The target, a YhcU family protein from Bacillaceae: MKVLIASTMEQEEKITELIRQLKEEIFPRFFEMEELERMCEYGVLHLTESHFELFSTLRDAFQLIASLQTIISILETEEPASLPPHYQEMFERNTMILQEFDVSFPFFLSHFTNKKSHVSYLAYATPANTFLI

The starting design, a 66-residue minibinder: MSREELIELLREYKEMYEELREQLIKLMEKGPGVGGYEERLMEILRKMIKNLIIQILIKFAIAQHN

Folding the sequences together gives this model.
């Protein structure tokens, strides 16, 4: 099977390290073991050719691209974690579309911050009237 | 991977995406008369989808580096 994500062996090694870093160092801070196992089974951490063949029509492919481009557009802002709640809702709607195609992407917009603090993640992941400083 | 390595990897994947987009446009300009048109479109679209997912994962990893 060809690695369709990377065009060189060097890129393939970088992606393997990225996936390891996400699984072992980053995601455990936010997710329980059962959630991580599901993400590895059905989600973006399971980046094999067979996973991406679940969608079979051009309509599905274009819909996924549109949703992913919307997500990326939101994430291109300077500090996505600080965007108003409307962007949180827009982000969530598009990750739900990914879920319809078995692409598990269980992240909140608050996860995408350049600021040092797990507290800011909790503030955006809970109701707006709760802050943990 | 360091934050700087992740930022460079993100740039690499954005460049690869643009190349895929160009391939898609060129195929669509040739039109349905090309042999295996829908299969070839789907192959390019799958690569684009995988690329965009990787870009988002890189952004997540960058965001979690202090």

The site was largely hydrophobic. The binder's second helix ran from target Phe55 and Leu58, past Ile65 and Leu68, to an aromatic cluster including target Phe27, Phe107, His111 and Phe112. Its first helix lay against target Lys14 and Ile15. All structures and outcomes here were computed, and none was tested experimentally.

## Variant 1: positions 45 and 59

Together, p.Leu45Lys and p.Lys59Arg were predicted to be very damaging. Binder Leu45 had rested against target Ala61, Phe62 and Ile65, and binder Lys59 against target Leu75. No reliable binding mode emerged, plausibly because burying lysine's charge is costly.

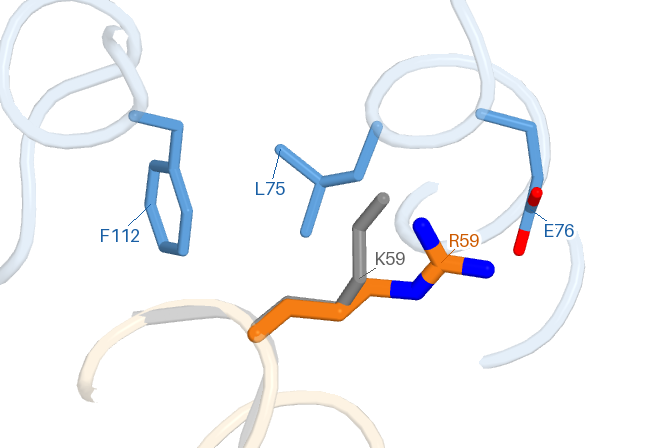
The p.Lys59Arg mutation on the earlier pose near target Leu75, Glu76 and Phe112, with the old side chain gray, the new orange and target residues blue. These views use one predicted model apiece and draw its polar contacts as dashes; the text goes by what most predictions agree on, which may be fewer bonds.

## Variant 2: positions 38 and 60

The modelled interface deteriorated sharply with p.Glu38Trp and p.Phe60Arg. Binder Glu38 had touched target Leu58, while binder Phe60 had filled the aromatic cluster. The binder could no longer be placed with confidence, and charge in that cluster seemed the likelier cause.

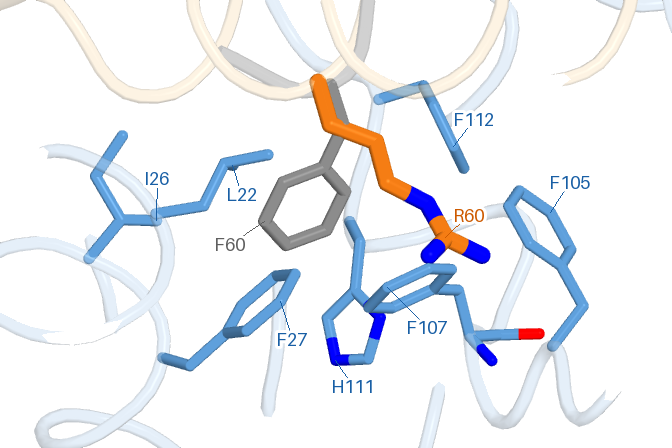
The p.Phe60Arg mutation on the earlier pose, among target Phe27, Phe107 and Phe112.

## Variant 3: positions 42, 63 and 64

Combining p.Met42Glu, p.Ala63Phe and p.Gln64Arg was expected to hurt badly. With the pose uncertain, only the old contacts offered clues: glutamate may have suited target Phe55 and Leu58 less than methionine, and phenylalanine may have crowded target Phe112 where alanine had fitted.

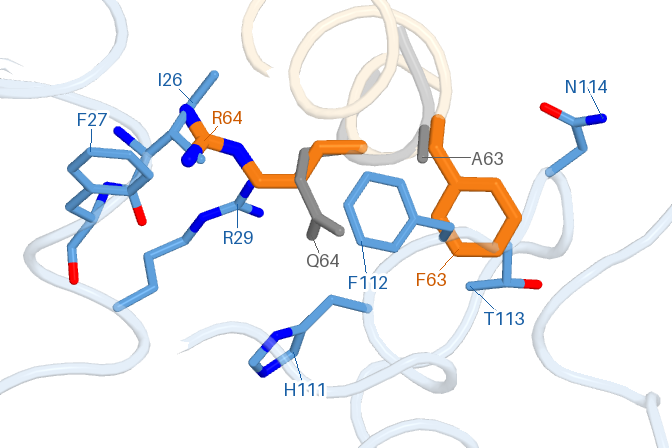
Both p.Ala63Phe and p.Gln64Arg on the earlier pose, near target Ile26, His111 and Phe112.

## Variant 4: positions 64 and 66

The pair p.Gln64Leu and p.Asn66Lys greatly underperformed in silico and gave no dependable pose. Binder Gln64 had hydrogen-bonded to the backbone of target His111, which a leucine side chain cannot do. Binder Asn66 had lacked a lasting contact, making the lost bond the more obvious suspect.

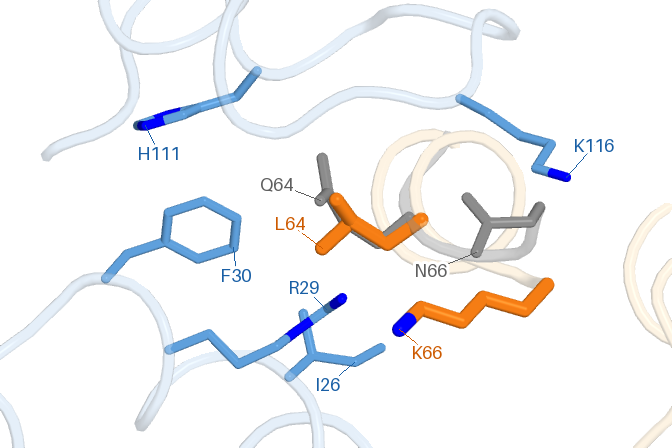
Both p.Gln64Leu and p.Asn66Lys on the earlier pose, near target Ile26, Phe30 and His111.

## Variant 5: positions 60 and 64

With p.Phe60Tyr and p.Gln64Arg, the modelled interface improved greatly, and this became the working design. Binder Tyr60 kept a ring in the aromatic cluster, though it lost target Leu22 and Phe30. Binder Arg64 preserved the backbone hydrogen bond to target His111 and added packing against that residue. Both retained the local chemistry, but the contacts did not fully explain so large a gain.

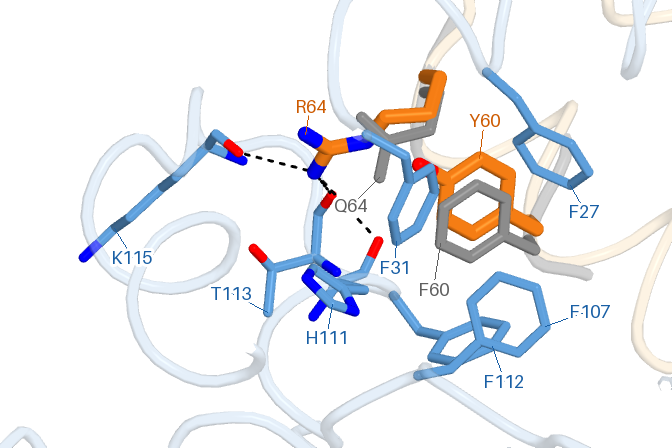
Both p.Phe60Tyr and p.Gln64Arg beside target Phe27, Phe107, His111 and Phe112.

## Variant 6: positions 17, 57 and 61

The trio p.Tyr17Ser, p.Leu57Ile and p.Ala61Trp was predicted to be very harmful. Binder Tyr17 had touched target Gln69, and binder Leu57 had nestled among target Leu22, Val44 and Phe107. The binder shifted, leaving all three positions without stable contacts. Isoleucine's different branching or tryptophan's bulk may have spoiled the fit.

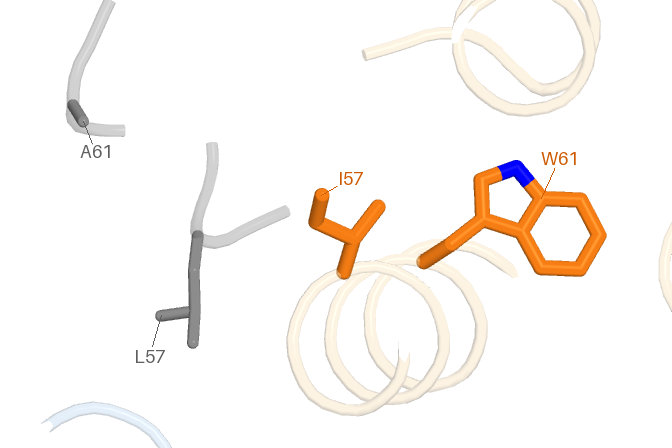
Both p.Leu57Ile and p.Ala61Trp, with the old binder overlaid on the new pose and no target residue close enough to draw.

## Variant 7: positions 45 and 52

Introducing p.Leu45Ile and p.Leu52Tyr made the modelled interface deteriorate severely. Both leucines had gripped the target helix around Ile65. The binder now docked differently, its Ile45 near target Phe27 and its Tyr52 on target Phe30, suggesting that shape mattered as well as hydrophobicity.

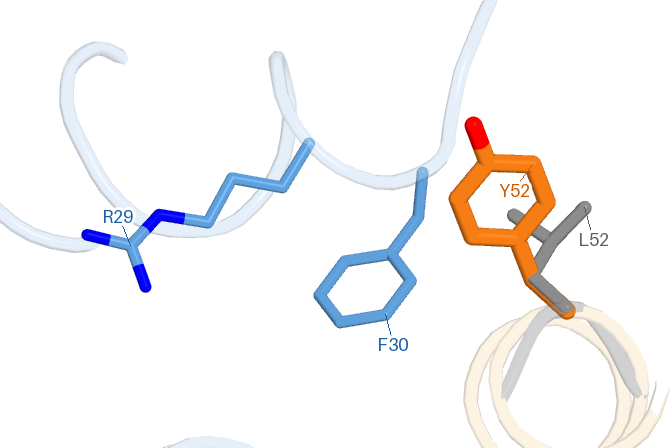
The p.Leu52Tyr mutation near target Arg29 and Phe30, with the old binder overlaid on the new pose.

## Variant 8: positions 19 and 42

The mutations p.Glu19Tyr and p.Met42Ser were predicted to be advantageous, and both were carried forward. Binder position 19 touched target Leu4 before and after, and tyrosine may have suited that nonpolar neighbor better. Binder Ser42 only grazed target Phe55 and Leu58, where methionine had packed, so its contacts offered no reason for the gain.

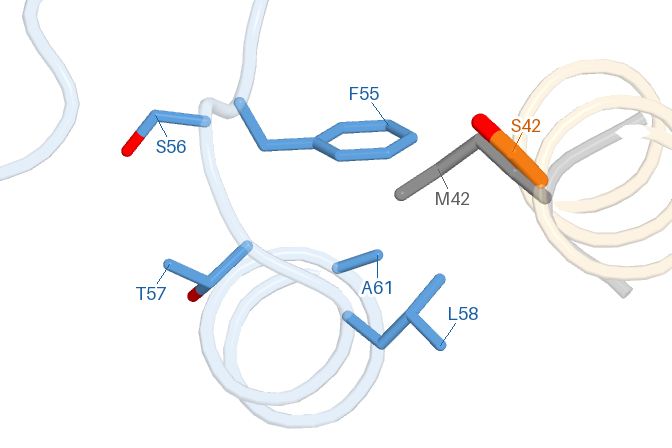
The p.Met42Ser mutation beside target Phe55, Thr57 and Leu58.

## Variant 9: positions 1, 8 and 59

A variant carrying p.Met1Pro, p.Glu8Lys and p.Lys59Leu underperformed in silico. As the pose shifted, binder position 1 moved from target Lys14 and Leu18 to Ile26, while binder position 8 stayed unengaged. Binder Leu59 kept target Leu75 and Glu76 but lost Phe112; removing a positive charge beside that glutamate may have contributed.

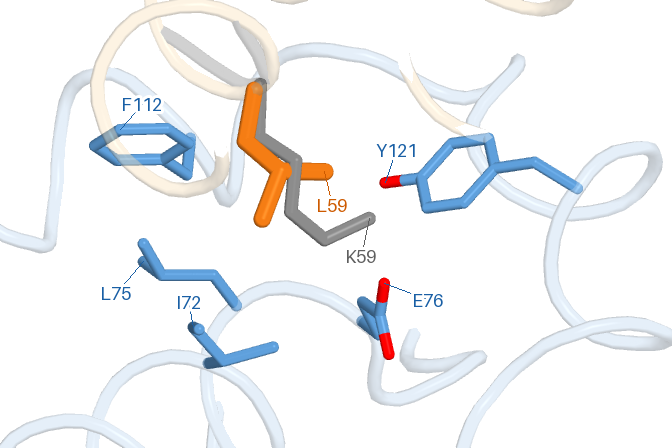
The p.Lys59Leu mutation near target Leu75, Glu76 and Phe112, with the old binder overlaid on the new pose.

## Variant 10: positions 52, 53 and 63

Together, p.Leu52Phe, p.Ile53Trp and p.Ala63Gln were expected to hurt severely. Binder Leu52 and Ile53 had both met target Leu68 at the heart of the site, and binder Ala63 had met target Phe112. No convincing pose remained, perhaps because the larger side chains overfilled the space.

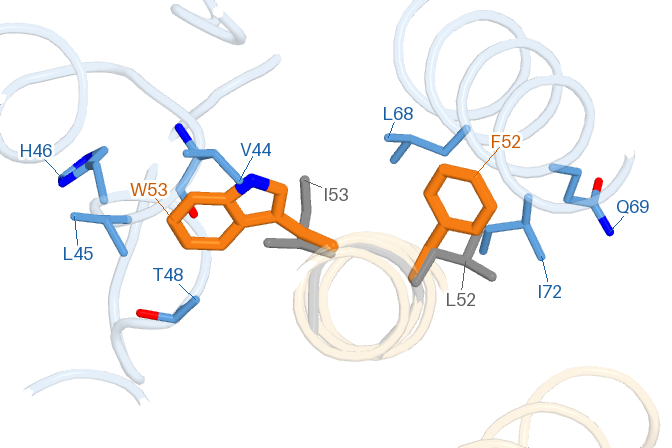
Both p.Leu52Phe and p.Ile53Trp on the earlier pose, near target Val44, Leu68 and Ile72.

## Variant 11: positions 9, 58 and 60

The set p.Leu9Phe, p.Ile58Tyr and p.Tyr60Trp was predicted to be highly damaging. In a shifted pose, binder position 9 lost target Lys14 and Ile15, and binder Tyr58 found no steady partner. Binder Trp60 retained only target Phe107 and Phe112. Added bulk may have displaced the helices.

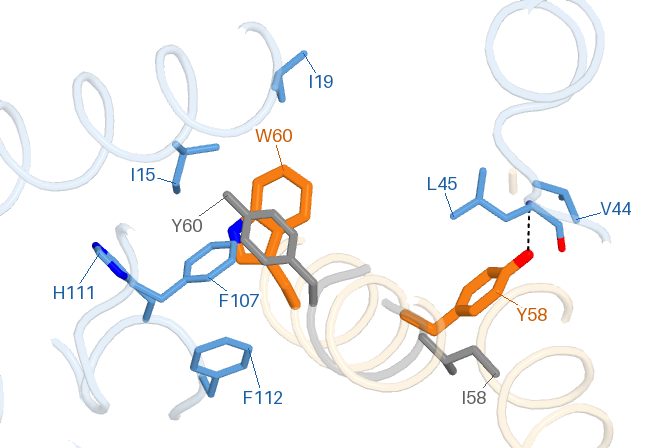
Both p.Tyr60Trp and p.Ile58Tyr, with target Ile15, Val44, Phe107 and Phe112.

## Variant 12: positions 6, 42 and 64

The combination of p.Leu6Phe, p.Ser42Met and p.Arg64Gln outperformed the working design in silico and replaced it. Binder Phe6 settled against target Leu18, which leucine had only brushed, and binder Met42 regained target Phe55, Thr57 and Leu58. Binder Gln64 kept the backbone bond to target His111, while binder Tyr60 gained its own hydrogen bond to that histidine. Fuller packing probably helped, though no mutation was isolated.

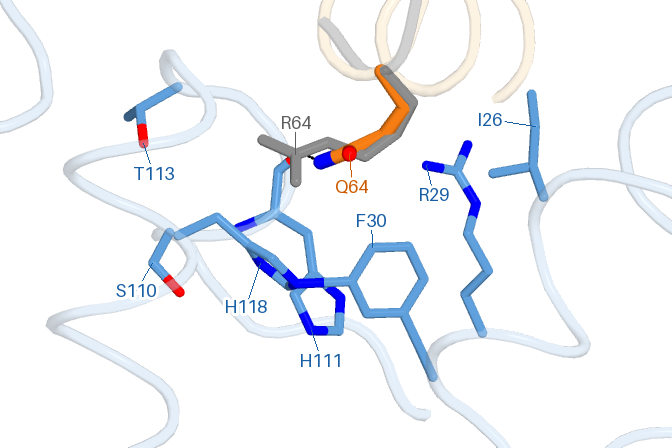
The p.Arg64Gln mutation beside target Ile26, Phe30 and His111.

## Variant 13: positions 41 and 54

Pairing p.Leu41Pro with p.Ile54Glu was predicted to be very harmful, leaving no trustworthy pose. Binder Leu41 had covered target Leu58, and binder Ile54 target Ile15. Proline disrupts helices and glutamate resists burial, so either could have been responsible.

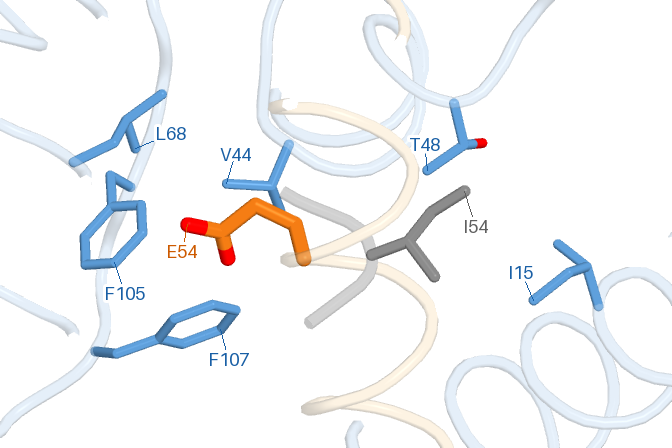
The p.Ile54Glu mutation on the earlier pose, near target Ile15, Val44 and Thr48.

## Variant 14: positions 12 and 60

The modelled interface deteriorated greatly with p.Glu12Leu and p.Tyr60Trp. Binder Leu12 lost glutamate's hydrogen bond to target Gln11. Binder Trp60 stayed in the aromatic cluster but lost target Ile26 and the hydrogen bond to target His111. Ring packing apparently could not offset these losses.

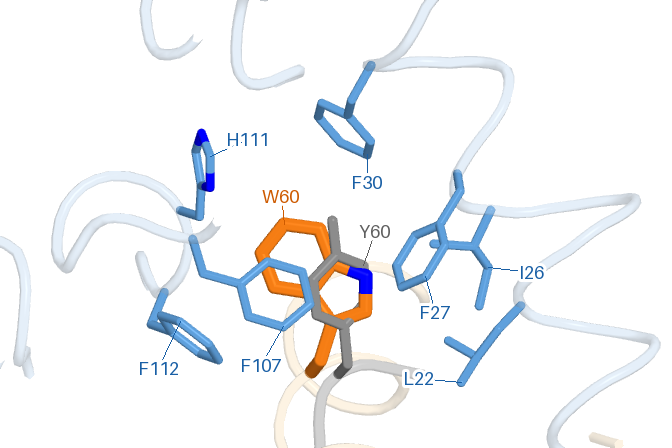
The p.Tyr60Trp mutation among target Phe27, Phe30, Phe107 and His111.

## Variant 15: positions 17, 38 and 60

With p.Tyr17Phe, p.Glu38Tyr and p.Tyr60Phe, the binder underperformed badly in silico and could not be placed reliably. The first two positions had touched target Gln69 and Leu58, respectively, and the third had hydrogen-bonded to target His111. Losing that hydroxyl may have mattered, but the starting binder had docked with Phe60, so it was unlikely to be the whole explanation.

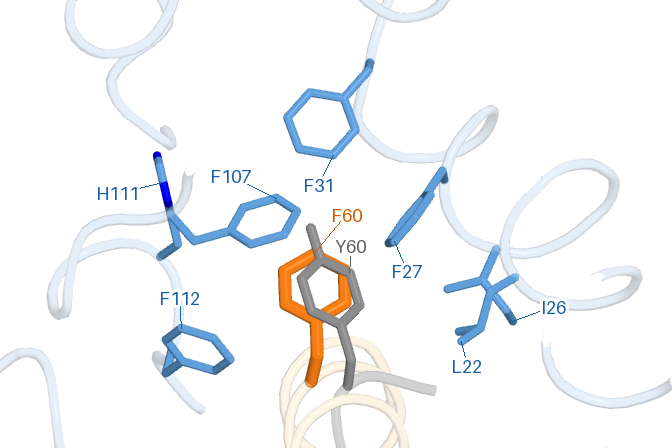
The p.Tyr60Phe mutation among target Phe27, Phe107, His111 and Phe112.

## Variant 16: positions 41 and 49

The mutations p.Leu41Val and p.Ile49Val were predicted to be tolerated, leaving the result about level, and were not kept. Binder Val41 scarcely reached target Leu58. Binder Val49 still met target Phe55, Leu64 and Ile65, exchanging target Ala61 for Phe52. Smaller nonpolar side chains seemingly preserved enough packing.

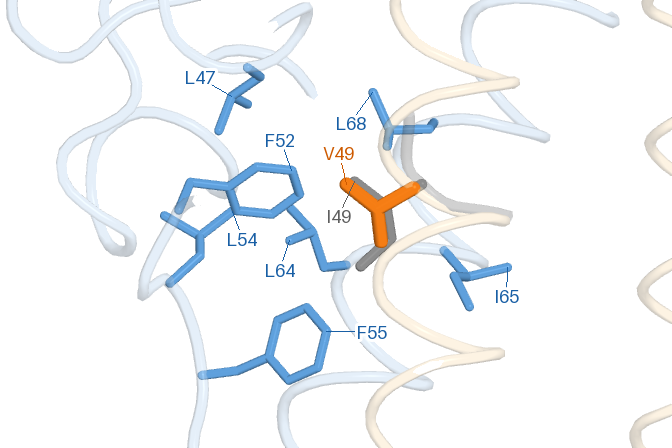
The p.Ile49Val mutation beside target Phe52, Phe55, Leu64 and Ile65.

## Variant 17: positions 45 and 59

Making p.Leu45Asp and p.Lys59Val was expected to hurt greatly. The binder shifted and both positions disengaged, giving up the packing on target Ala61, Phe62 and Ile65 and a salt bridge to target Glu76. As in variant 1, charge at binder position 45 was suspect, but position 59 changed both times.

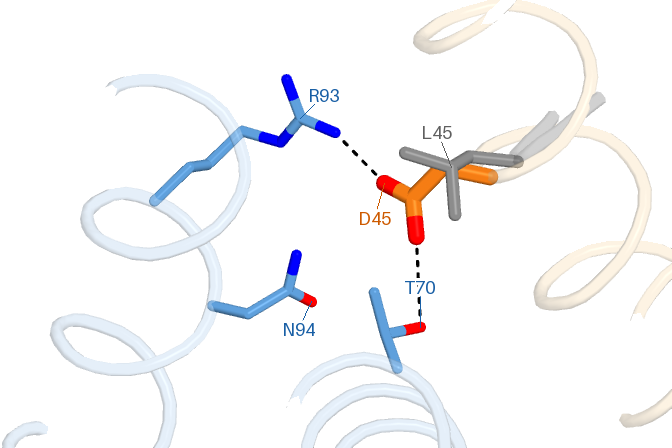
The p.Leu45Asp mutation near target Thr70, Arg93 and Asn94, with the old binder overlaid on the new pose.

## Variant 18: positions 13 and 14

The pair p.Tyr13Ile and p.Lys14Tyr was predicted to be harmful. Binder Ile13 hardly reached target Ile15, where tyrosine had packed. Binder Tyr14 replaced a salt bridge to target Glu76 with a hydrogen bond, and its new contact with target Tyr124 apparently did not compensate.

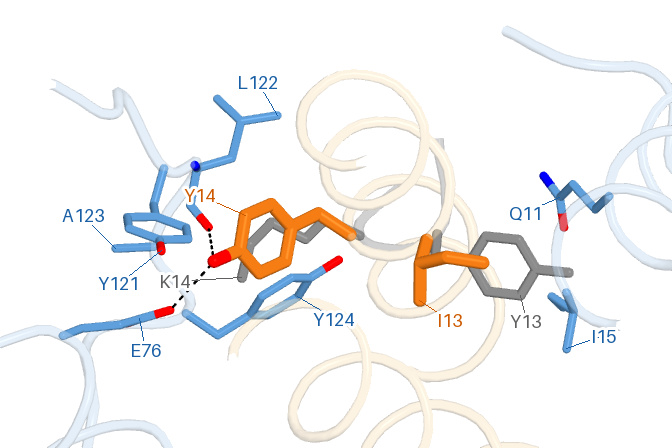
Both p.Lys14Tyr and p.Tyr13Ile beside target Ile15, Glu76 and Tyr124.

## What the target wants

The best design was variant 12: MSREEFIELLREYKEMYEYLREQLIKLMEKGPGVGGYEERLMEILRKMIKNLIIQILIKYAIAQHN

It far outperformed the start in silico, differing by p.Leu6Phe, p.Glu19Tyr and p.Phe60Tyr.

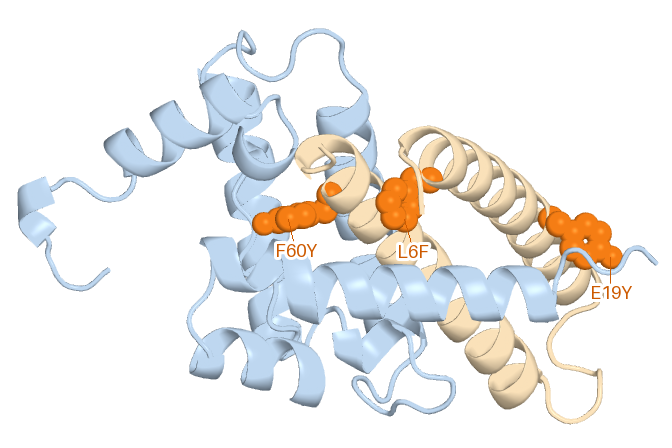
The final complex, with the target pale blue, the binder pale orange and side chains that differ from the start as orange spheres.

The predictions favored an aliphatic face on the binder's second helix, built from Leu45, Ile49, Leu52, Ile53, Ile56 and Leu57, with valine tolerated at positions 41 and 49. At the aromatic cluster, they favored tyrosine at binder position 60 and a hydrogen-bond donor, glutamine or arginine, at 64 to meet the backbone of target His111. Around this core, the best model placed binder Phe6, Tyr13 and Tyr19 on nonpolar neighbors, binder Glu12 by target Gln11, and binder Lys14 and Lys59 by target Glu76.

Since mutations always came in groups, the warnings remained inferences. The predictions disfavored charge on the hydrophobic face, proline within the helix, larger rings at binder positions 52 and 53, tryptophan at 60, and nonpolar replacements for the polar contacts at the rim.